Substitutions in a minibinder against a Thermoprotei protein

The target is the dinitrogenase iron-molybdenum cofactor biosynthesis domain-containing protein from Thermoprotei, or possibly one domain of it: MRVGIPCVKSGERFYISPHFGRAPYFALYEVSEEGVKLVKIEENPHGTKEHRGGEGRLIIDLLLKNGVEGVVVYGIGSGAFYRLRENGVKIFAVDKFMPVEEALELLRAGKLKEAEKPLEHD

The starting binder has 92 residues: SEDELTDLSVEAALRALKRQTEKARERGDEEEEEDLKDSIVIIKNLYKLYLKFRGKNEEKEEIYREDLLDMIKGQSEEVREEYEEEFRRVAQ

In silico complex, binder last:
């Protein structure tokens, strides 16, 4: 399954971002029974200078263009949430801040629930 | 100790970021205000990870301390200048 995950870089590692639309990066992984494999890391197309309009529409388009079938999030606002759902993208949630690959291993192990509504963490 | 220095660095960084956030709001710089707020959230979460493993897993503690301190050092020059003032204040 092709999976997108919003992330921040700290040191040499990437961590799941508390925010979806303002995340500096989005990592694309292939997640399967054989493991988690990094495909690429994309910078947020909105850059660092503005809060994203259209509820992260450029981000959603980037993810869909890359064949993303699911996302793993820590937080996600209503606009991005419902736009992803209407495009058939599954939304999985973690309950705490963690390294990106830890979150993806939880997904691979079937330990993440699909989110039924938007999630905010402040 | 190294633990005490880490705790003081986080306290100083959060105080500096809060003051810089207030300054950005006062001058109407909404983008900078939001970026500073995001930095506060990220630093708080890295600190929680560090604390989770402090005294429990030396390897993970060191990794998260390094990442936490790198995040603080990667702040803007204005934030770092205020951080240094706050750090001297809290270390007295």
């Amino acid at each position: 399954m092709r999976v997108g995950i919003p992330c921040v870089k700290s040191g040499e590692r990437f961590y799941i971002s508390p925010h979806f639309g303002r995340a500096p990066y989005f990592a694309l992984y292939e997640v399967s029974e054989e493991g988690v494999k990094l495909v690429k890391i994309e910078e947020n197309p909105h850059g660092t200078k503005e809060h994203r309009g259209g509820e992260g529409r450029l981000i959603i388009d980037l993810l869909l263009k890359n064949g993303v079938e699911g996302v793993v999030v820590y937080g996600i606002g209503s606009g991005a949430f419902y736009r992803l759902r209407e495009n058939g993208v599954k939304i999985f949630a973690v309950d705490k801040f963690m390294p990106v690959e830890e979150a993806l291993e939880l997904l691979r192990a079937g330990k993440l629930k699909e989110a039924e509504k938007p999630l905010e963490h402040d | 100790s190294e633990d005490e220095l880490t705790d003081l660095s986080v306290e100083a960084a959060l105080r500096a970021l809060k003051r810089q956030t207030e300054k950005a709001r006062e001058r109407g710089d909404e983008e900078e205000e939001e970026d500073l707020k995001d930095s506060i959230v990220i630093i708080k979460n890295l600190y929680k990870l560090y604390l989770k493993f402090r005294g429990k897993n030396e390897e993970k503690e060191e990794i998260y301390r390094e990442d936490l301190l790198d995040m603080i050092k990667g702040q803007s020059e204005e934030v770092r200048e205020e951080y240094e003032e706050e750090f001297r204040r809290v270390a007295q």

At the site, binder helix 2 runs past the target's loop residues P18, R22, K96 and F97, while helix 3 meets its strand residues S10, R13 and Y15. The surface mixes nonpolar patches with positive charges. Every structure and outcome here is a computed prediction, and none comes from an experiment. Each variant is built on the best design so far, called the template, and compared with it.

In which direction does D38→Y/I42→F push predicted binding?

Result: Nowhere; it stays about level, and the template is kept. Binder D38 forms a salt bridge with target R22. Tyrosine instead rests against the target's V8, P18, H19 and R22 and hydrogen bonds to its S17. At binder position 42, phenylalanine keeps target V8 and P18 and adds S10, Y15 and F97. The wider contact may be offset by the loss of the D38 bridge and of another between binder E66 and target R13.

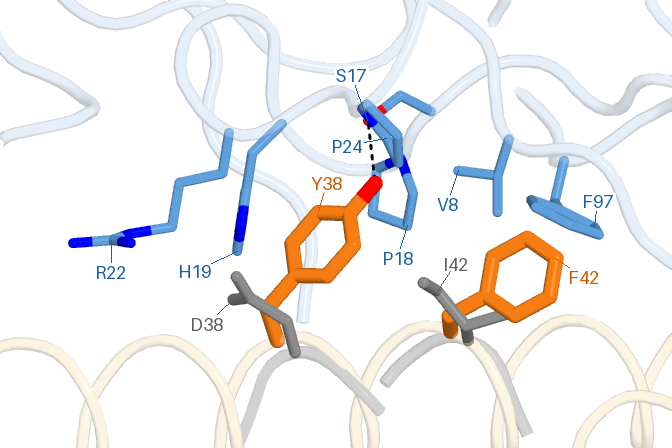
D38→Y/I42→F near target V8, S17, P18, R22 and F97, with old side chains gray, new ones orange and target residues blue. Dashes in these pictures mark polar contacts in a single prediction; some don't hold up in repeat predictions, and the text doesn't count them.

Is L49→F/D70→M expected to strengthen or weaken the complex?

Result: It weakens the modelled complex greatly and is discarded. In the template, binder L49 lies against target Y15 and F97, and binder D70 against target G11. The variant cannot be placed reliably, so there are no new contacts to read. A rigid ring may fit poorly where leucine sits, but either substitution could be responsible.

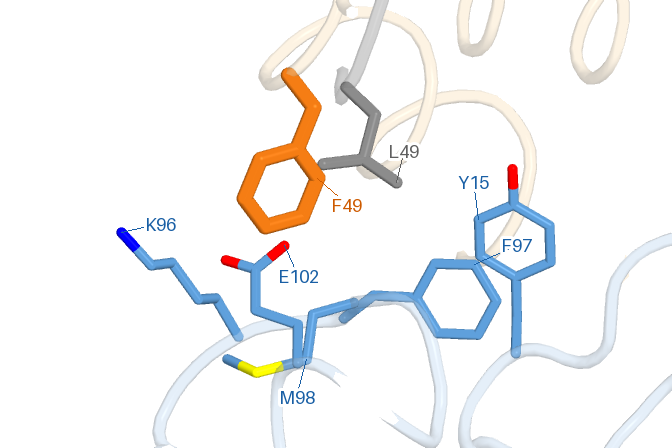
L49→F beside target Y15, K96 and F97.

Good or bad for predicted binding: D38→E/L68→Y?

Result: Bad, so the template stands. Glutamate keeps the charge of D38 but only grazes target R22 and its neighbours, without the salt bridge. Binder L68 brushes target S10, whereas tyrosine finds no lasting partner. Binder Y64 also loses target P99, and binder E66 its bridge to target R13. The longer acid may be poorly positioned, or the bulky tyrosine may disturb helix 3.

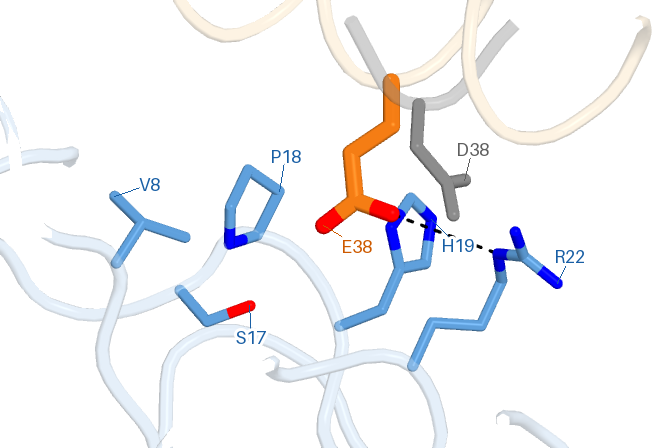
D38→E among target S17, P18, H19 and R22.

Does the K52→E/D70→E variant gain or lose predicted affinity?

Result: It gains, and becomes the template with both substitutions. Binder K52 puts a positive charge near target K96, and glutamate turns that repulsion into a salt bridge. Binder position 70 touches target G11 with either acid. The charge reversal is the likelier cause, although it is not tested alone.

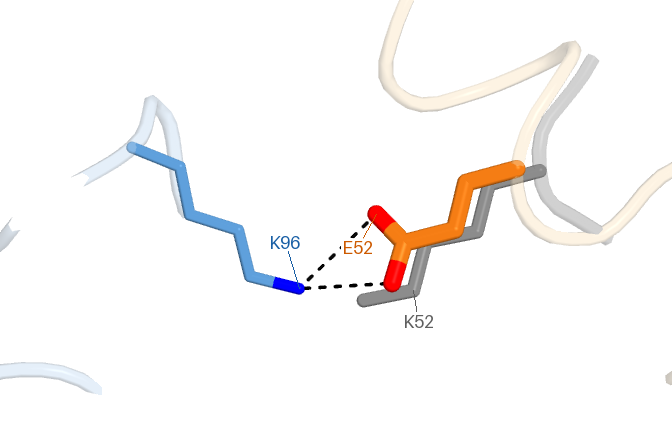
K52→E opposite target K96.

A basic question: what does Y64→F do to computed affinity?

Result: It leaves it about the same, and Y64 stays. Either ring lies against target Y15 and P99. The two residues differ only by a hydroxyl, which therefore seems to contribute little here.

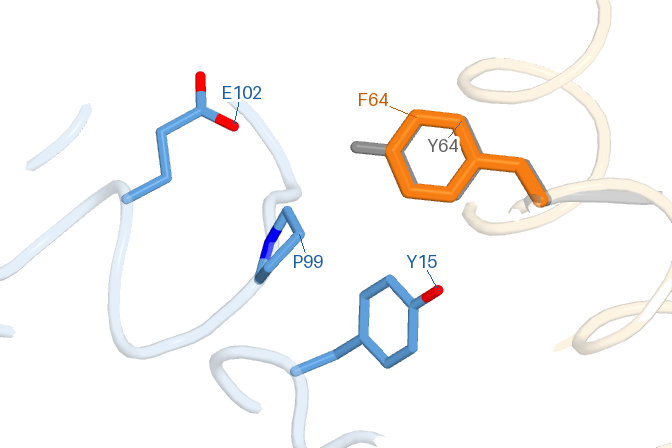
Y64→F with target Y15, P99 and E102.

How does V41→I compare with the template?

Result: It probably matches it in predicted binding and is not adopted. Isoleucine retains valine's contact with target P18 and also reaches target D122. A nonpolar group meeting an acid may offer little, so an added contact need not be an advantage.

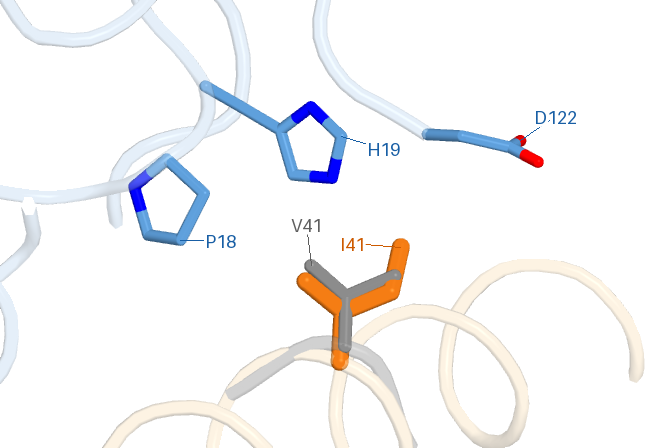
V41→I near target P18, H19 and D122.

Which way does E34→D/L49→K move predicted binding?

Result: Steeply downward, and the template is kept. Binder position 34 trades its salt bridge with target R22 for one with target R52, while making a backbone hydrogen bond to R22. At binder position 49, lysine gives up leucine's contact with target Y15 and F97 and brings a like charge near target K96. The bridge from binder E52 to that lysine disappears, as does the contact of binder Y64 with target P99. Putting charge on an aromatic patch is a plausible cause, though the two substitutions are not separated.

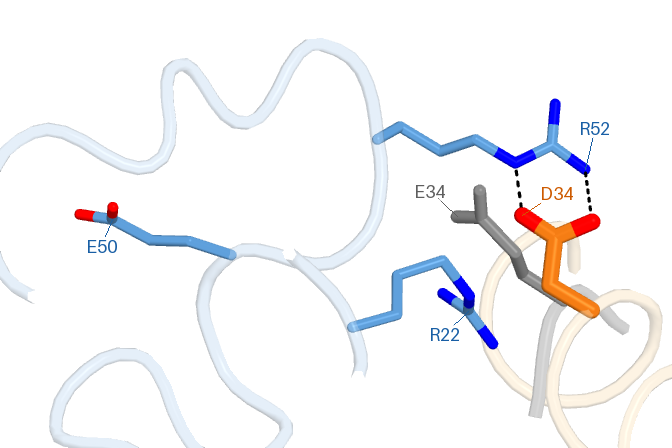
E34→D with target R22, E50 and R52.

Should we expect Y64→N/M71→L to strengthen or weaken the complex?

Result: It weakens the predicted complex severely and is dropped. Asparagine hydrogen bonds to target Y15 but lacks the ring that covers Y15 and P99. Leucine scarcely reaches target S10, which methionine contacts. The binder shifts, and its E66 and D67 both lose their salt bridges to target R13. Since phenylalanine is tolerated at 64, the ring may help seat helix 3, but M71→L could share the blame.

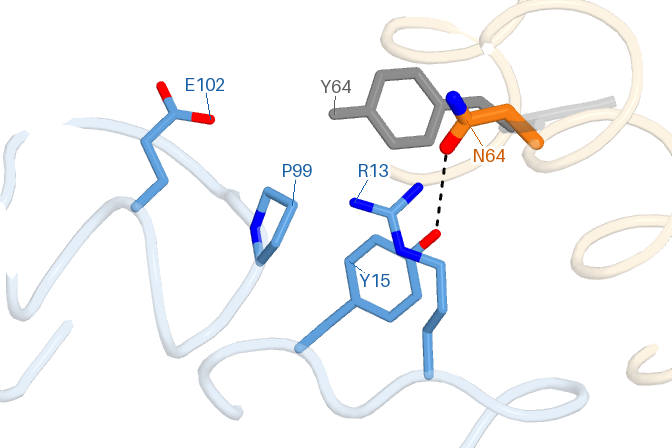
Y64→N near target R13, Y15 and P99.

Is E31→W/L49→A good or bad for modelled binding?

Result: Very bad, and neither is kept. Tryptophan lies against target K49 and R52 but cannot make the salt bridge that binder E31 forms with that lysine. Alanine at binder position 49 has no steady hold on the target. Binder I42 also loses target V8, and binder Y64 loses target P99. Variants with a larger, a charged and a smaller residue in place of L49 all fare much worse, suggesting that leucine suits this spot, although each carries a second substitution.

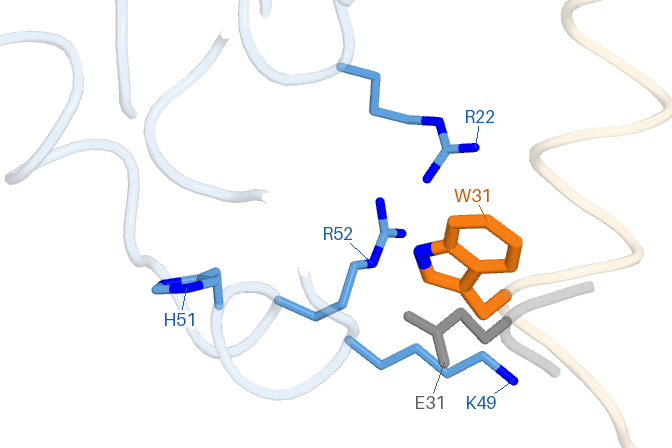
E31→W beside target K49, H51 and R52.

Is affinity predicted to be gained or lost with D35→N/D67→L?

Result: Lost, by a wide margin, so the template remains. Binder D35 hydrogen bonds to target T48. Binder D67 makes a backbone hydrogen bond with target S10, a salt bridge with target R13 and a hydrogen bond with target Y15. The variant has no dependable binding position. Leucine's side chain offers neither charge nor hydrogen bonds, making it the stronger suspect.

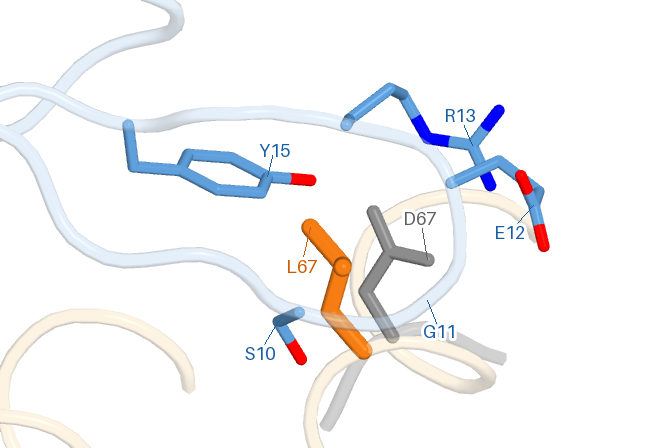
D67→L, with the variant laid onto the template's pose, near target S10, R13 and Y15.

What does D35→E do to predicted affinity?

Result: It leaves it essentially alone, and D35 stays. The hydrogen bond to target T48 gives way to a glancing contact, so that bond appears to matter little.

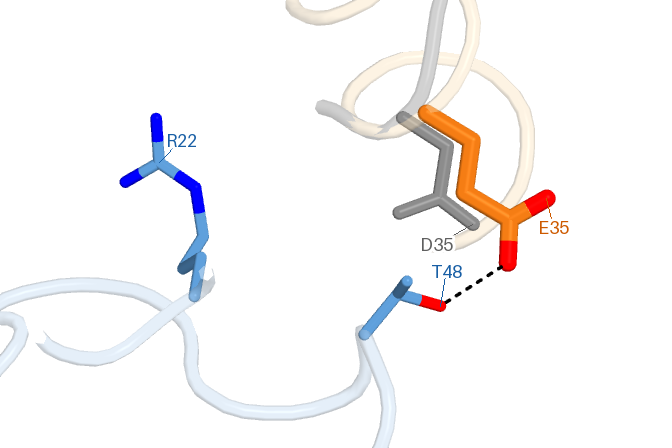
D35→E with target R22 and T48.

How does E34→S measure up against the template?

Result: Its computed binding is probably a match, and it is not carried forward. Serine gives up the salt bridge to target R22 and hardly reaches that residue, while binder L49 loses contact with target F97. The bridge seems dispensable, perhaps because water competes well for both charges.

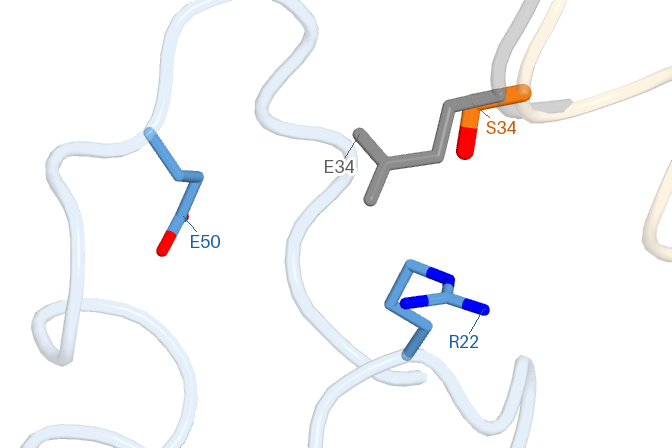
E34→S near target R22 and E50.

In which direction does E34→L push modelled binding?

Result: Upward, and L34 joins the template. Leucine replaces the salt bridge with nonpolar contact against target R22, though binder D38 stops leaning on target H19. Arginine has a hydrocarbon stem and a flat face that a greasy side chain can cover. Serine also removes the charge but brings no gain, so the benefit probably comes from this packing.

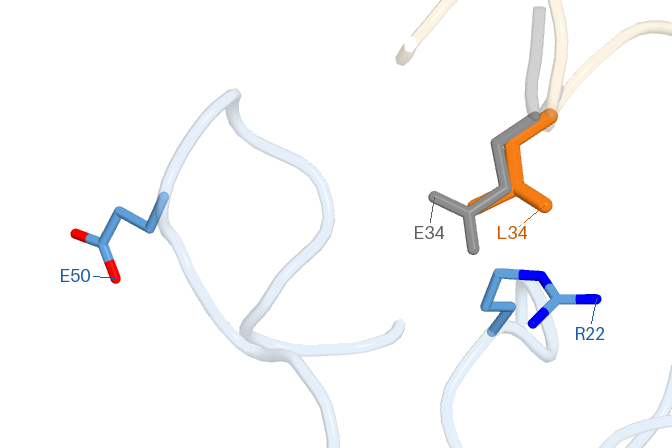
E34→L near target R22 and E50.

Does N45→V/D67→L strengthen or weaken the predicted complex?

Result: It weakens it greatly and is set aside. In the template, binder N45 rests on target F97, and binder D67 ties together target S10, R13 and Y15. No trustworthy arrangement emerges for the variant. D67→L has now accompanied a large loss with two different partners, which points toward position 67 without clearing N45→V.

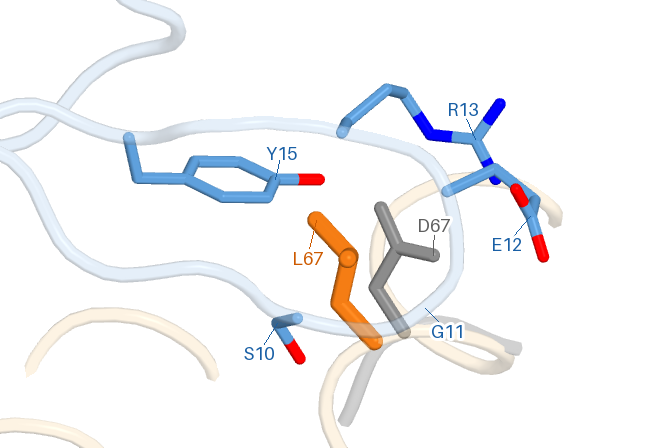
D67→L, superimposed on the template's pose, beside target S10, G11, R13 and Y15.

Good or bad for computed binding: E31→D/L46→F?

Result: Good, and both enter the template. The shorter acid at 31 only skims target K49. Phenylalanine at 46 keeps leucine's contacts with target Y15 and F97 and extends to V8 and S10. Binder D38 and V41 now lie against target H19, although D38 loses its hydrogen bond there and binder E70 leaves target G11. Fuller coverage of the nonpolar patch is the likely explanation, but neither substitution is tested alone.

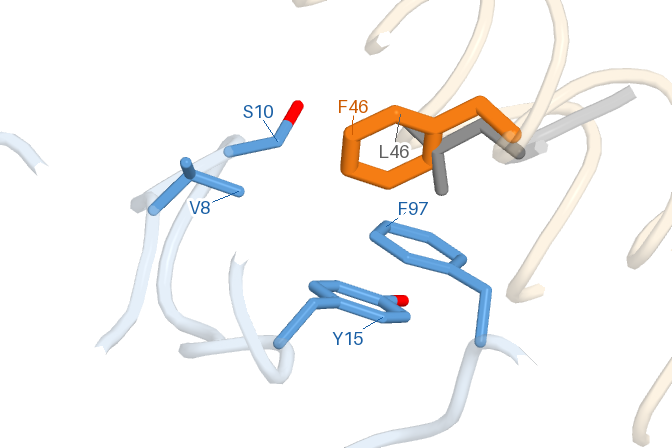
L46→F among target V8, S10, Y15 and F97.

Does the D67→E variant gain or lose expected affinity?

Result: It loses a great deal, and D67 is retained. Aspartate engages target S10, R13 and Y15, whereas with glutamate the binder cannot be docked with any certainty. This substitution stands alone and preserves the charge, adding just one methylene. The polar network therefore seems to need aspartate's exact reach, which also fits both leucine variants.

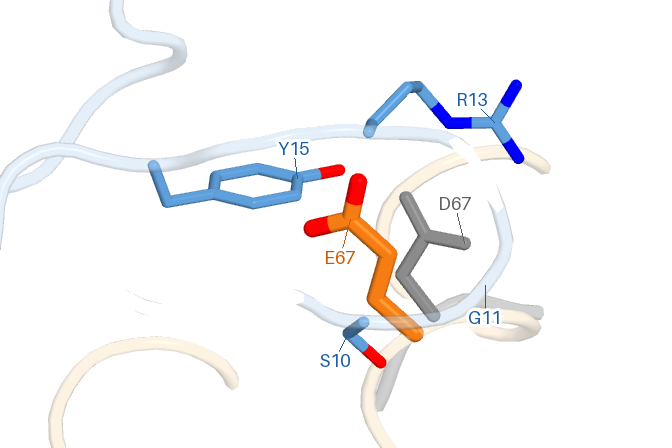
D67→E, overlaid on the template's pose, with target S10, R13 and Y15.

What does N45→G/Y64→F do to predicted affinity?

Result: It reduces it sharply, and the template is unchanged. Binder N45 contacts target F97, and binder Y64 contacts target Y15 and P99, but the variant's placement is too uncertain to interpret. Y64→F alone is neutral on an earlier template, so suspicion falls on glycine, which removes a side chain and tends to destabilize helices.

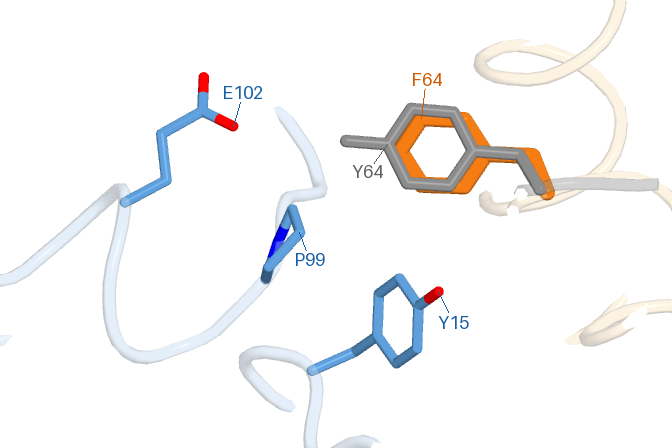
Y64→F, with the variant laid onto the template's pose, near target Y15, P99 and E102.

The best design carries E31→D/E34→L/L46→F/K52→E/D70→E. It is predicted to bind far better than the start, and its interface is modelled with confidence. Its sequence is: SEDELTDLSVEAALRALKRQTEKARERGDEDEELDLKDSIVIIKNFYKLYLEFRGKNEEKEEIYREDLLEMIKGQSEEVREEYEEEFRRVAQ

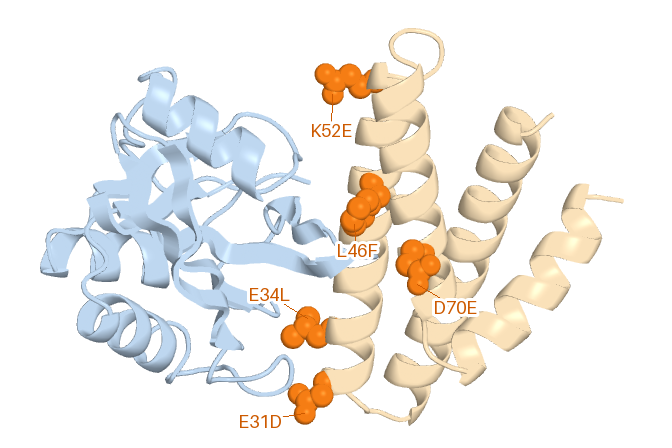
The whole final complex, with the target pale blue, the binder pale orange and side chains that differ from the start as orange spheres.

What, then, does this target want from a binder? Along helix 2, the predictions favor nonpolar cover for the target's V8, Y15, P18 and F97, supplied by binder V41, I42, F46 and L49, with N45 alongside. They favor leucine at binder position 34 against target R22, next to the salt bridge from binder D38, and an acid at 52 facing target K96. The support for F46 and E52 comes from paired substitutions. On helix 3, they favor aspartate at 67 for target S10, R13 and Y15, and an aromatic ring at 64 against target Y15 and P99.

The predictions tolerate conservative changes at binder positions 35 and 41, with no reward. They argue most clearly against replacing D67, even with glutamate. On the less direct evidence of paired substitutions, they also discourage replacing binder L49 or N45, removing the ring at 64, and placing a positive charge near target K96.